Engineering a nanobody against a Cheoctovirus TUDOR domain protein

A tryptophan set in a β-strand is the most distinctive residue of this site on the hypervirulence associated protein TUDOR domain-containing protein from Cheoctovirus. Around it lie loops and a helical stretch rich in charged side chains.

Target sequence: MSKFKVGDTVIVEASYNESRWGGRKSWEDKVARVGRKYLYLHGDGRKAFDVETGVQKTEYSGSARTVWTPEDWRASQHRKAVAEAIP

Starting nanobody (VHH): QVQLVESGGGLVQAGGSLRLSCAASGRTLSDYTVGWFRQAPGKEREIVGAIRFSTGVAYYADSVRGRVTISRDYAQNTVYLQMNSLKPEDTAVYYCAAVEYVGHAIRIGPGQYDYWGQGTQVTVSS

In silico complex, binder last:
């Protein structure tokens, strides 16, 4: 069902808007609560993340953060690094 | 390597409906997330929604939630964007894009997608 369980360490990827302004690109947080559709993190328990997509529920997608398992984050960063290698 | 071609754009009256298609060749989309993006003149490219092809799990931007549906056809290697209750503010060039997915997260940033179609114009008249 959900890849996320209460107490899990996750990587939070900054939103598009946050990353454009030179702030942190990603950071660690822990899962505080897991509901049927949304999970919530200890760092800011007001922000809801869709358990199926990892995407934060927001009115504007440019403000949406994304949560990743550490394994998936590492794999996605390796994939990105390979794609950006010299042609 | 994946090639993507959008179709189905055109002129439509406000309140109307339109279905866009994104046909892929070169590889099956089974390992990909396909995103629909749009860009109005003078604005940044923004996500409309995305679908993980293999599972059908979809993300929709809040600005279009309830008015759009993304679906896929395995046999045709095609993703669709059904748009209903169209508004003049939906006027934009619509692009489909694809990225090989890792894990459960759906990527929503345009810079995270590797393959892009050429775009199809949607114009909603009042």
């Amino acid at each position: 069902m959900s890849k996320f369980k209460v107490g899990d360490t996750v990587i939070v990827e900054a939103s598009y808007n946050e990353s454009r302004w030179g702030g942190r690109k990603s950071w660690e947080d822990k899962v505080a609560r897991v509901g049927r559709k949304y999970l919530y993190l200890h760092g800011d328990g007001r922000k809801a993340f869709d358990v199926e997509t990892g995407v934060q529920k927001t009115e504007y997608s440019g403000s949406a953060r994304t949560v990743w398992t550490p394994e998936d984050w590492r794999a996605s960063q390796h994939r990105k690094a390979v794609a950006e290698a010299i042609p | 390597q994946v090639q993507l071609v959008e179709s189905g754009g055109g002129l439509v009256q406000a309140g109307g409906s339109l279905r866009l298609s994104c046909a892929a060749s070169g590889r099956t989309l089974s390992d990909y997330t396909v995103g629909w993006f749009r860009q109005a003149p003078g604005k940044e490219r923004e996500i409309v929604g995305a679908i993980r092809f293999s599972t059908g799990v979809a993300y929709y931007a809040d600005s279009v939630r309830g008015r759009v549906t993304i679906s896929r056809d395995y046999a045709q290697n095609t993703v669709y964007l059904q748009m209903n209750s169209l508004k003049p503010e939906d006027t934009a060039v619509y692009y489909c894009a694809a990225v090989e997915y890792v894990g459960h997260a759906i990527r929503i940033g345009p810079g995270q997608y590797d393959y892009w179609g050429q775009g199809t114009q949607v114009t909603v008249s009042s």

All structures here are computed, and every effect on binding is a prediction drawn from them, not a measurement. Residues are numbered sequentially along each chain, without an antibody numbering scheme.

The nanobody engages the target mainly through CDR3, with help from CDR2 and the framework, where Glu44 forms a salt bridge with target Arg20. Each mutant is made from, and compared with, the best design so far, called the parent.

1. R107V is predicted to weaken binding. In the parent, Arg107 of CDR3 lies against the target's tryptophan, Trp68, whereas the mutant cannot be placed reliably on the target. Valine is probably too short to replace a long side chain resting on an aromatic ring, and it offers no polar group. Arg107 stays.

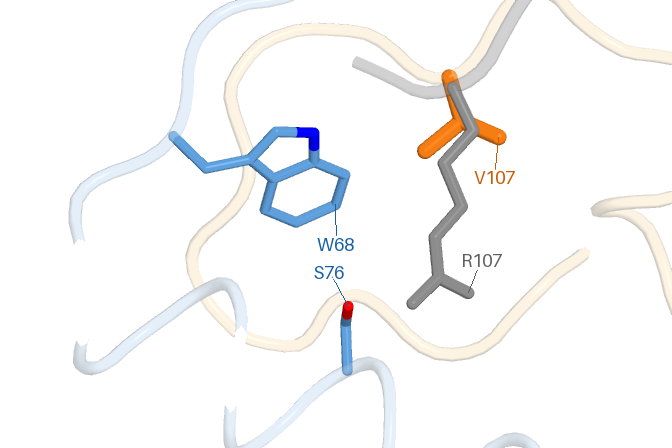
R107V overlaid on the parent's pose near target Trp68 and Ser76, with the old side chain gray, the new one orange and target residues blue. Each close-up shows one of several predicted models, with close polar atoms joined by dashes; the description keeps to bonds found in a majority of the models.

2. With E100P and D114V together, computed binding goes up. In CDR3, Glu100 gives up a salt bridge with target Arg79, and proline instead rests against Arg79 and Ala83. Asp114 has no consistent partner, but valine reaches target Ala83 and Glu84. Nonpolar contact along this helix seems to outweigh the lost ion pair, although neither change can be credited alone. Both are carried forward.

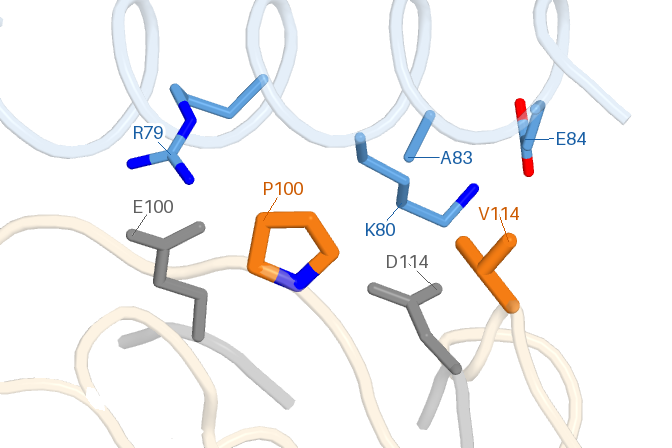
E100P and D114V with target Arg79, Lys80, Ala83 and Glu84.

3. Y59L is predicted to be severely damaging. Tyr59 of CDR2 sits against Val55 in a target loop, and with leucine the model finds no dependable binding arrangement. Since leucine is also hydrophobic, the site may need the reach or flat face of the ring. Tyr59 is retained.

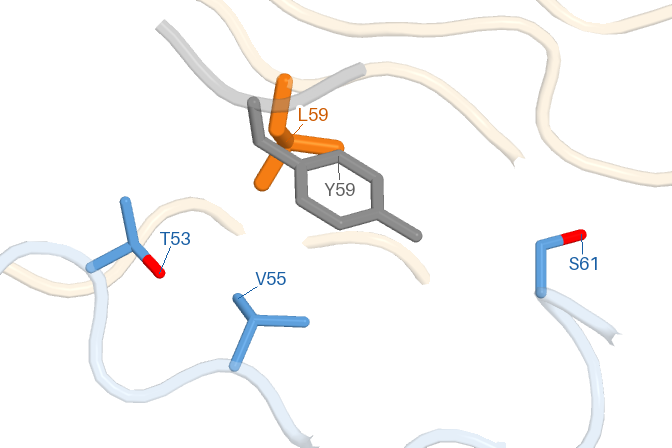
Y59L with target Thr53, Val55 and Ser61.

4. The Q112N mutant is predicted to bind more tightly. Glutamine and asparagine at this CDR3 position both hydrogen-bond to Glu13 on a target strand, so the contacts do not explain the gain. Possibly the shorter side chain makes the same bond while giving up less freedom of motion. This mutant becomes the parent.

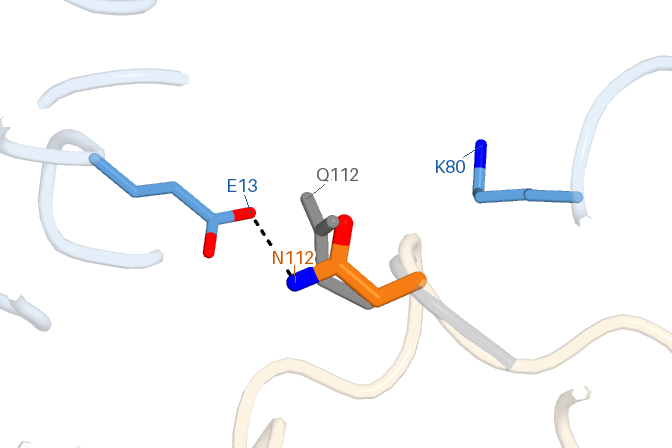
Q112N with target Glu13 and Lys80.

5. For I108W, predicted affinity is far lower. Ile108 of CDR3 shares target Val55 with the nanobody's Tyr59, and the tryptophan mutant has no well-defined placement. The bulky indole may not fit a space that suits isoleucine. The change is dropped.

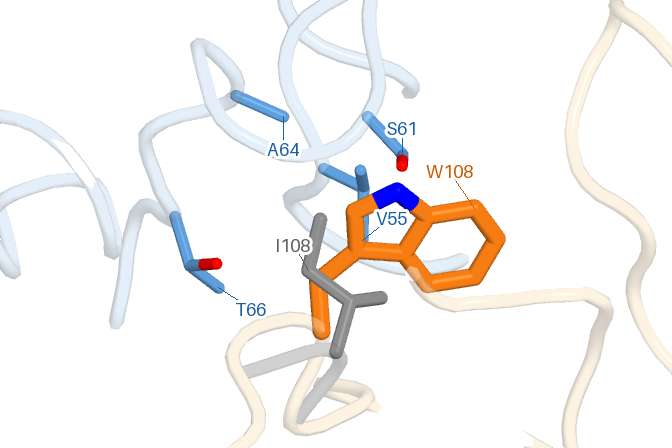
I108W with target Val55, Ser61, Ala64 and Thr66.

6. Combining A58H and I108A is predicted to weaken binding greatly. In the parent, Ala58 of CDR2 only grazes target Thr53, while Ile108 meets target Val55. The mutant's position on the target is uncertain. Histidine could crowd the loop, or alanine could leave a gap beside Val55, but the two effects cannot be separated. Neither change is kept.

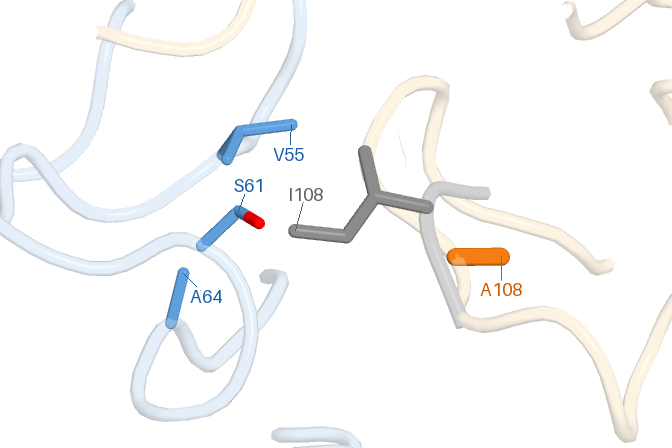
I108A overlaid on the parent's pose, with target Val55, Ser61 and Ala64.

7. Computed binding goes down sharply with D31N and P110A. In the parent, Asp31 of CDR1 makes marginal contact with target Arg79, and Pro110 of CDR3 leans on target Tyr16. No trustworthy complex emerges for the mutant. It loses both a negative charge near an arginine and a rigid ring beside a tyrosine, and either could be responsible. The parent stands.

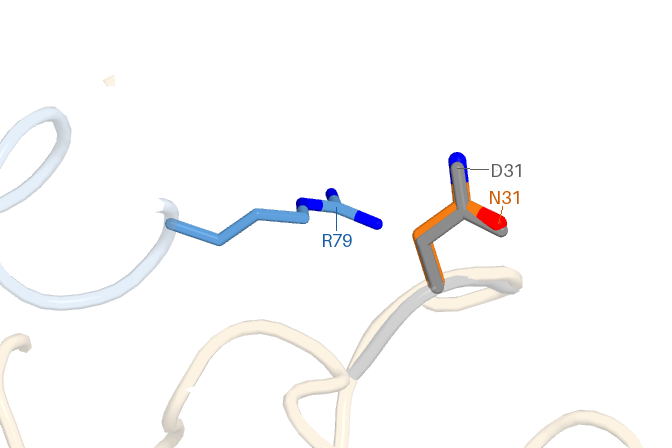
D31N overlaid on the parent's pose, with target Arg79.

8. N112R is predicted to be highly damaging. The parent's Asn112 hydrogen-bonds to target Glu13, but the arginine mutant cannot be positioned with any certainty. Although arginine might seem a natural partner for glutamate, it is much longer and could bring positive charge close to target Lys80. Asn112 remains.

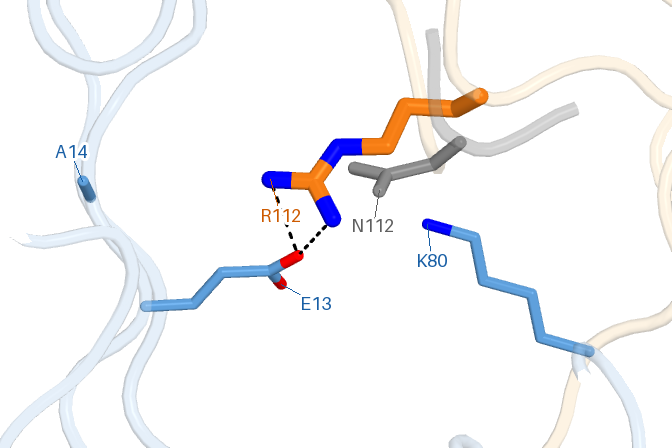
N112R with target Glu13, Ala14 and Lys80.

9. The I108N mutant is predicted to bind much more weakly. Asparagine is similar in size to isoleucine, yet it would present a polar amide to target Val55, and the model settles on no reliable complex. Taken with the tryptophan result, this suggests that the position needs both moderate size and hydrophobic character. Ile108 is kept.

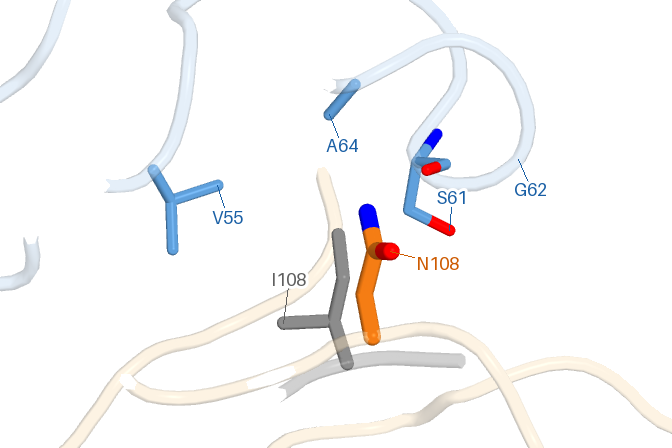
I108N overlaid on the parent's pose, with target Val55, Ser61, Gly62 and Ala64.

10. G111N is predicted to be advantageous. Gly111 of CDR3 merely brushes target Lys80, whereas asparagine lies against target Tyr16, which the neighboring Pro110 also contacts. The added side chain probably covers more of the aromatic surface, and replacing glycine may steady the loop. Asn111 joins the parent.

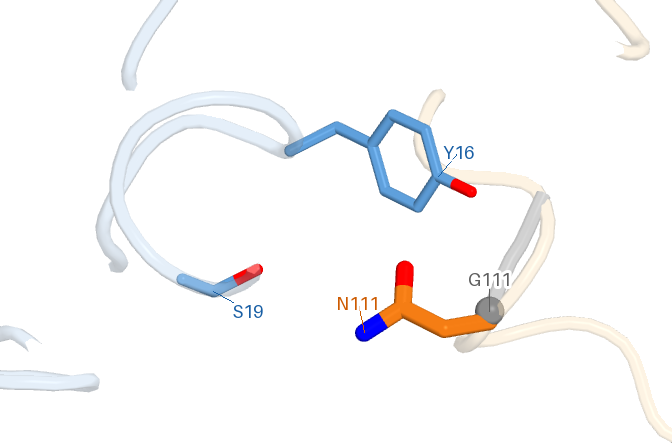
G111N with target Tyr16 and Ser19.

11. With Y101H, predicted affinity is higher. Tyr101 of CDR3 has a backbone hydrogen bond with target Arg79, while histidine makes only light contact with target Ser76 and Arg79. Elsewhere, the nanobody's Val102 gains a backbone hydrogen bond with target Ser76, and Asn112 gains a hydrogen bond to target Lys80. The nanobody's Arg107, however, loses a salt bridge with target Glu13 and a hydrogen bond to Ser76, and comes near the like-charged Lys80. The benefit therefore seems indirect, arising from a resettling of CDR3. His101 is carried forward.

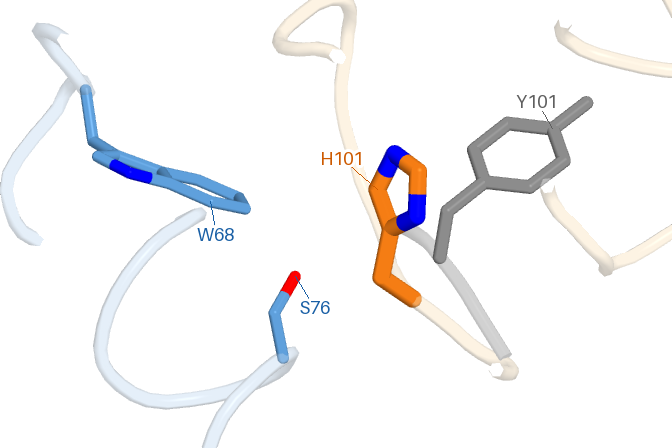
Y101H with target Trp68 and Ser76.

12. G103N is predicted to weaken binding substantially. Gly103 of CDR3 scarcely meets target Asp72, whereas asparagine presses against it and forms a hydrogen bond. The nanobody's Gln1 also reaches target Ile86. Yet the shifts seen with Y101H reverse: Arg107 returns to target Glu13 and Ser76, while Val102 and Asn112 lose their bonds with target Ser76 and Lys80. The new contacts apparently come at the expense of the loop's overall fit. Gly103 stays.

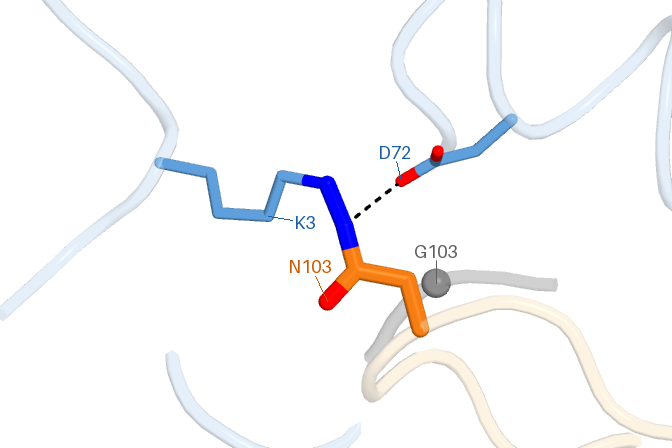
G103N with target Lys3 and Asp72.

13. For N112V, computed binding goes down steeply. In this parent, Asn112 hydrogen-bonds to both Glu13 and Lys80 of the target. Valine can do neither, and the mutant's binding mode is unresolved. Considered alongside glutamine and arginine, it suggests that a compact, neutral amide best suits this pair of opposite charges. The parent is unchanged.

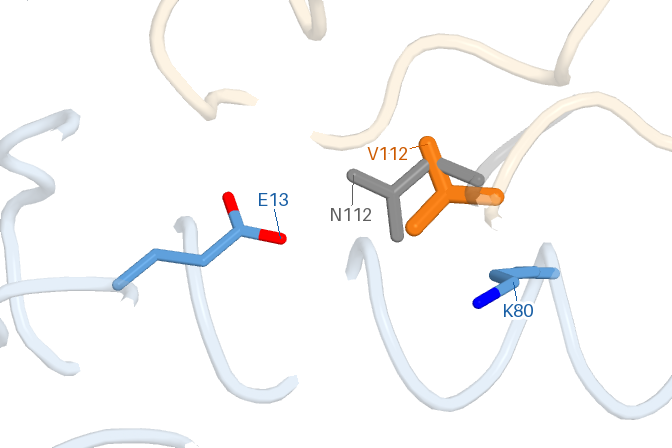
N112V overlaid on the parent's pose, with target Glu13 and Lys80.

14. Predicted affinity is much lower for P100L. Pro100 fits against target Arg79 and Ala83, but leucine keeps only a glancing contact with Arg79. The nanobody also loses the bonds from Val102 to target Ser76 and from Arg107 to target Gln77. Hydrophobicity alone seems insufficient, and proline's compact ring and constrained backbone may help position the following residues. Pro100 is retained.

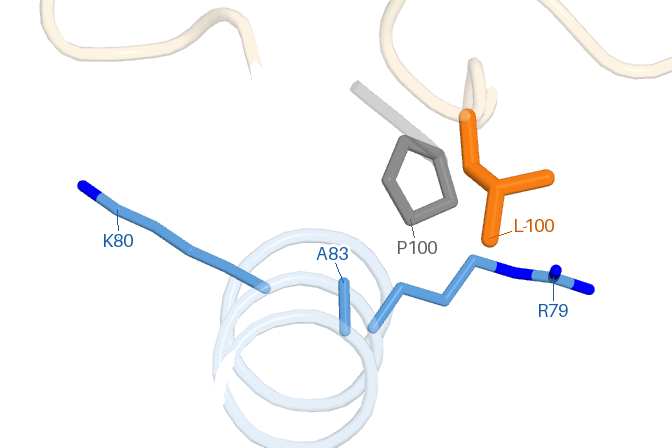
P100L with target Arg79, Lys80 and Ala83.

15. A105T is predicted to be tolerated, leaving binding about the same. Ala105 of CDR3 rests on target Trp68. Threonine keeps that contact, reaches target Gly54 and Thr66, and hydrogen-bonds to the backbone of target Val67. Meanwhile, the nanobody's Asn112 loses its bond to target Lys80, which may offset these gains. With no clear advantage, the parent keeps alanine.

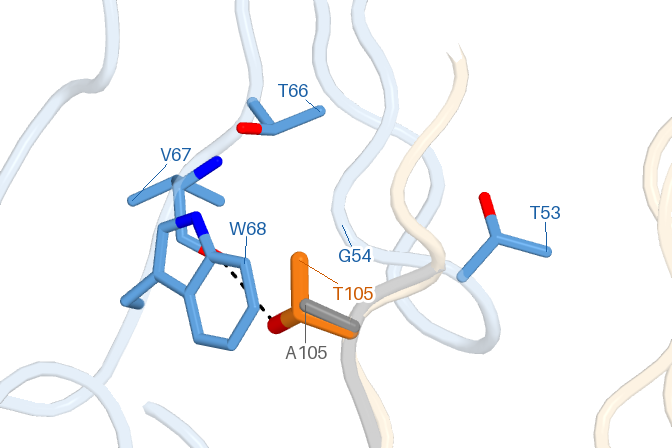
A105T with target Thr53, Gly54, Thr66, Val67 and Trp68.

16. The I106P mutant is predicted to bind far more weakly. Ile106 of CDR3 touches target Thr53 and forms a hydrogen bond with it, backbone to backbone. Proline contacts target Thr53 and Val55, but that bond disappears, plausibly because proline has no backbone NH. Binder Glu44 and Ile108 gain contact with target Arg20 and Ala64, respectively, while Asp62, Val102 and Arg107 lose interactions with target Glu59, Ser76 and Gln77. Ile106 remains.

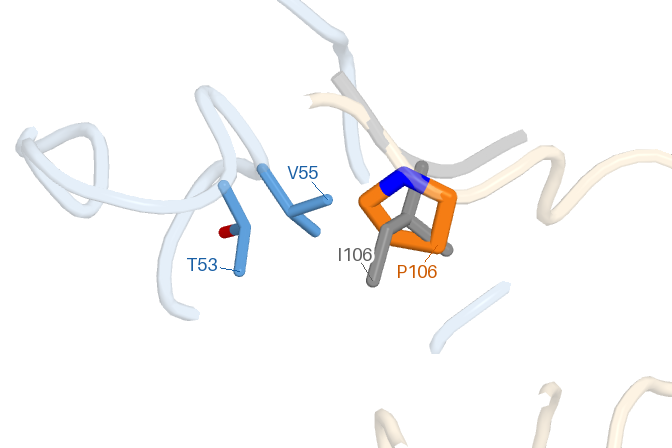
I106P with target Thr53 and Val55.

The best design overall is the parent established by mutant 11. It carries E100P, Y101H, G111N, Q112N and D114V, all in CDR3. Its interface is modeled with confidence, and it is predicted to bind much more tightly than the starting nanobody.

Final sequence: QVQLVESGGGLVQAGGSLRLSCAASGRTLSDYTVGWFRQAPGKEREIVGAIRFSTGVAYYADSVRGRVTISRDYAQNTVYLQMNSLKPEDTAVYYCAAVPHVGHAIRIGPNNYVYWGQGTQVTVSS

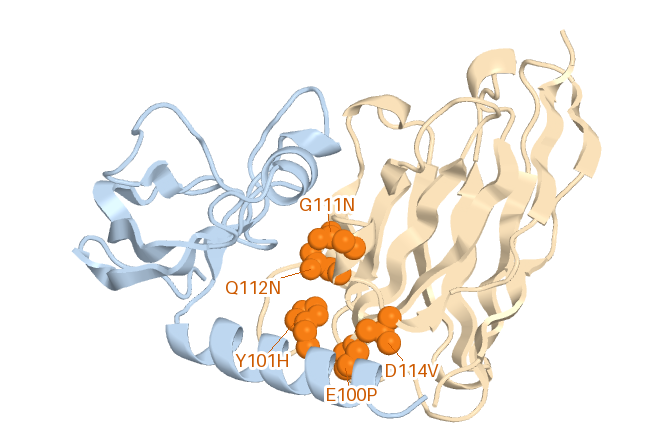
The whole final complex, with the target pale blue, the nanobody pale orange and the side chains that differ from the start shown as orange spheres.

At the target's Thr53–Val55 loop, the predictions favor an aromatic residue at binder position 59, a medium-sized hydrophobic one at 108, and a residue at 106 that preserves the backbone hydrogen bond. Beside target Trp68, they favor the long arginine at 107 and accept alanine or threonine at 105.

Along the helix bearing target Arg79 and Ala83, the models prefer proline at binder position 100, introduced together with valine at 114. Histidine at 101 and glycine at 103 accompany a loop arrangement in which Val102 bonds with target Ser76. Asparagine is favored at 111, against target Tyr16, and at 112, between target Glu13 and Lys80. Binder Asp31, which forms a salt bridge with target Arg79 in the final model, and Pro110 are best left in place, although they are tested only as a pair.

The predictions argue against a bulky or polar residue at binder position 108, arginine or valine at 112, leucine at 59 or 100, valine at 107, and proline at 106. They also caution against adding a local hydrogen bond, as at 103, when it disturbs the contacts made by the rest of CDR3.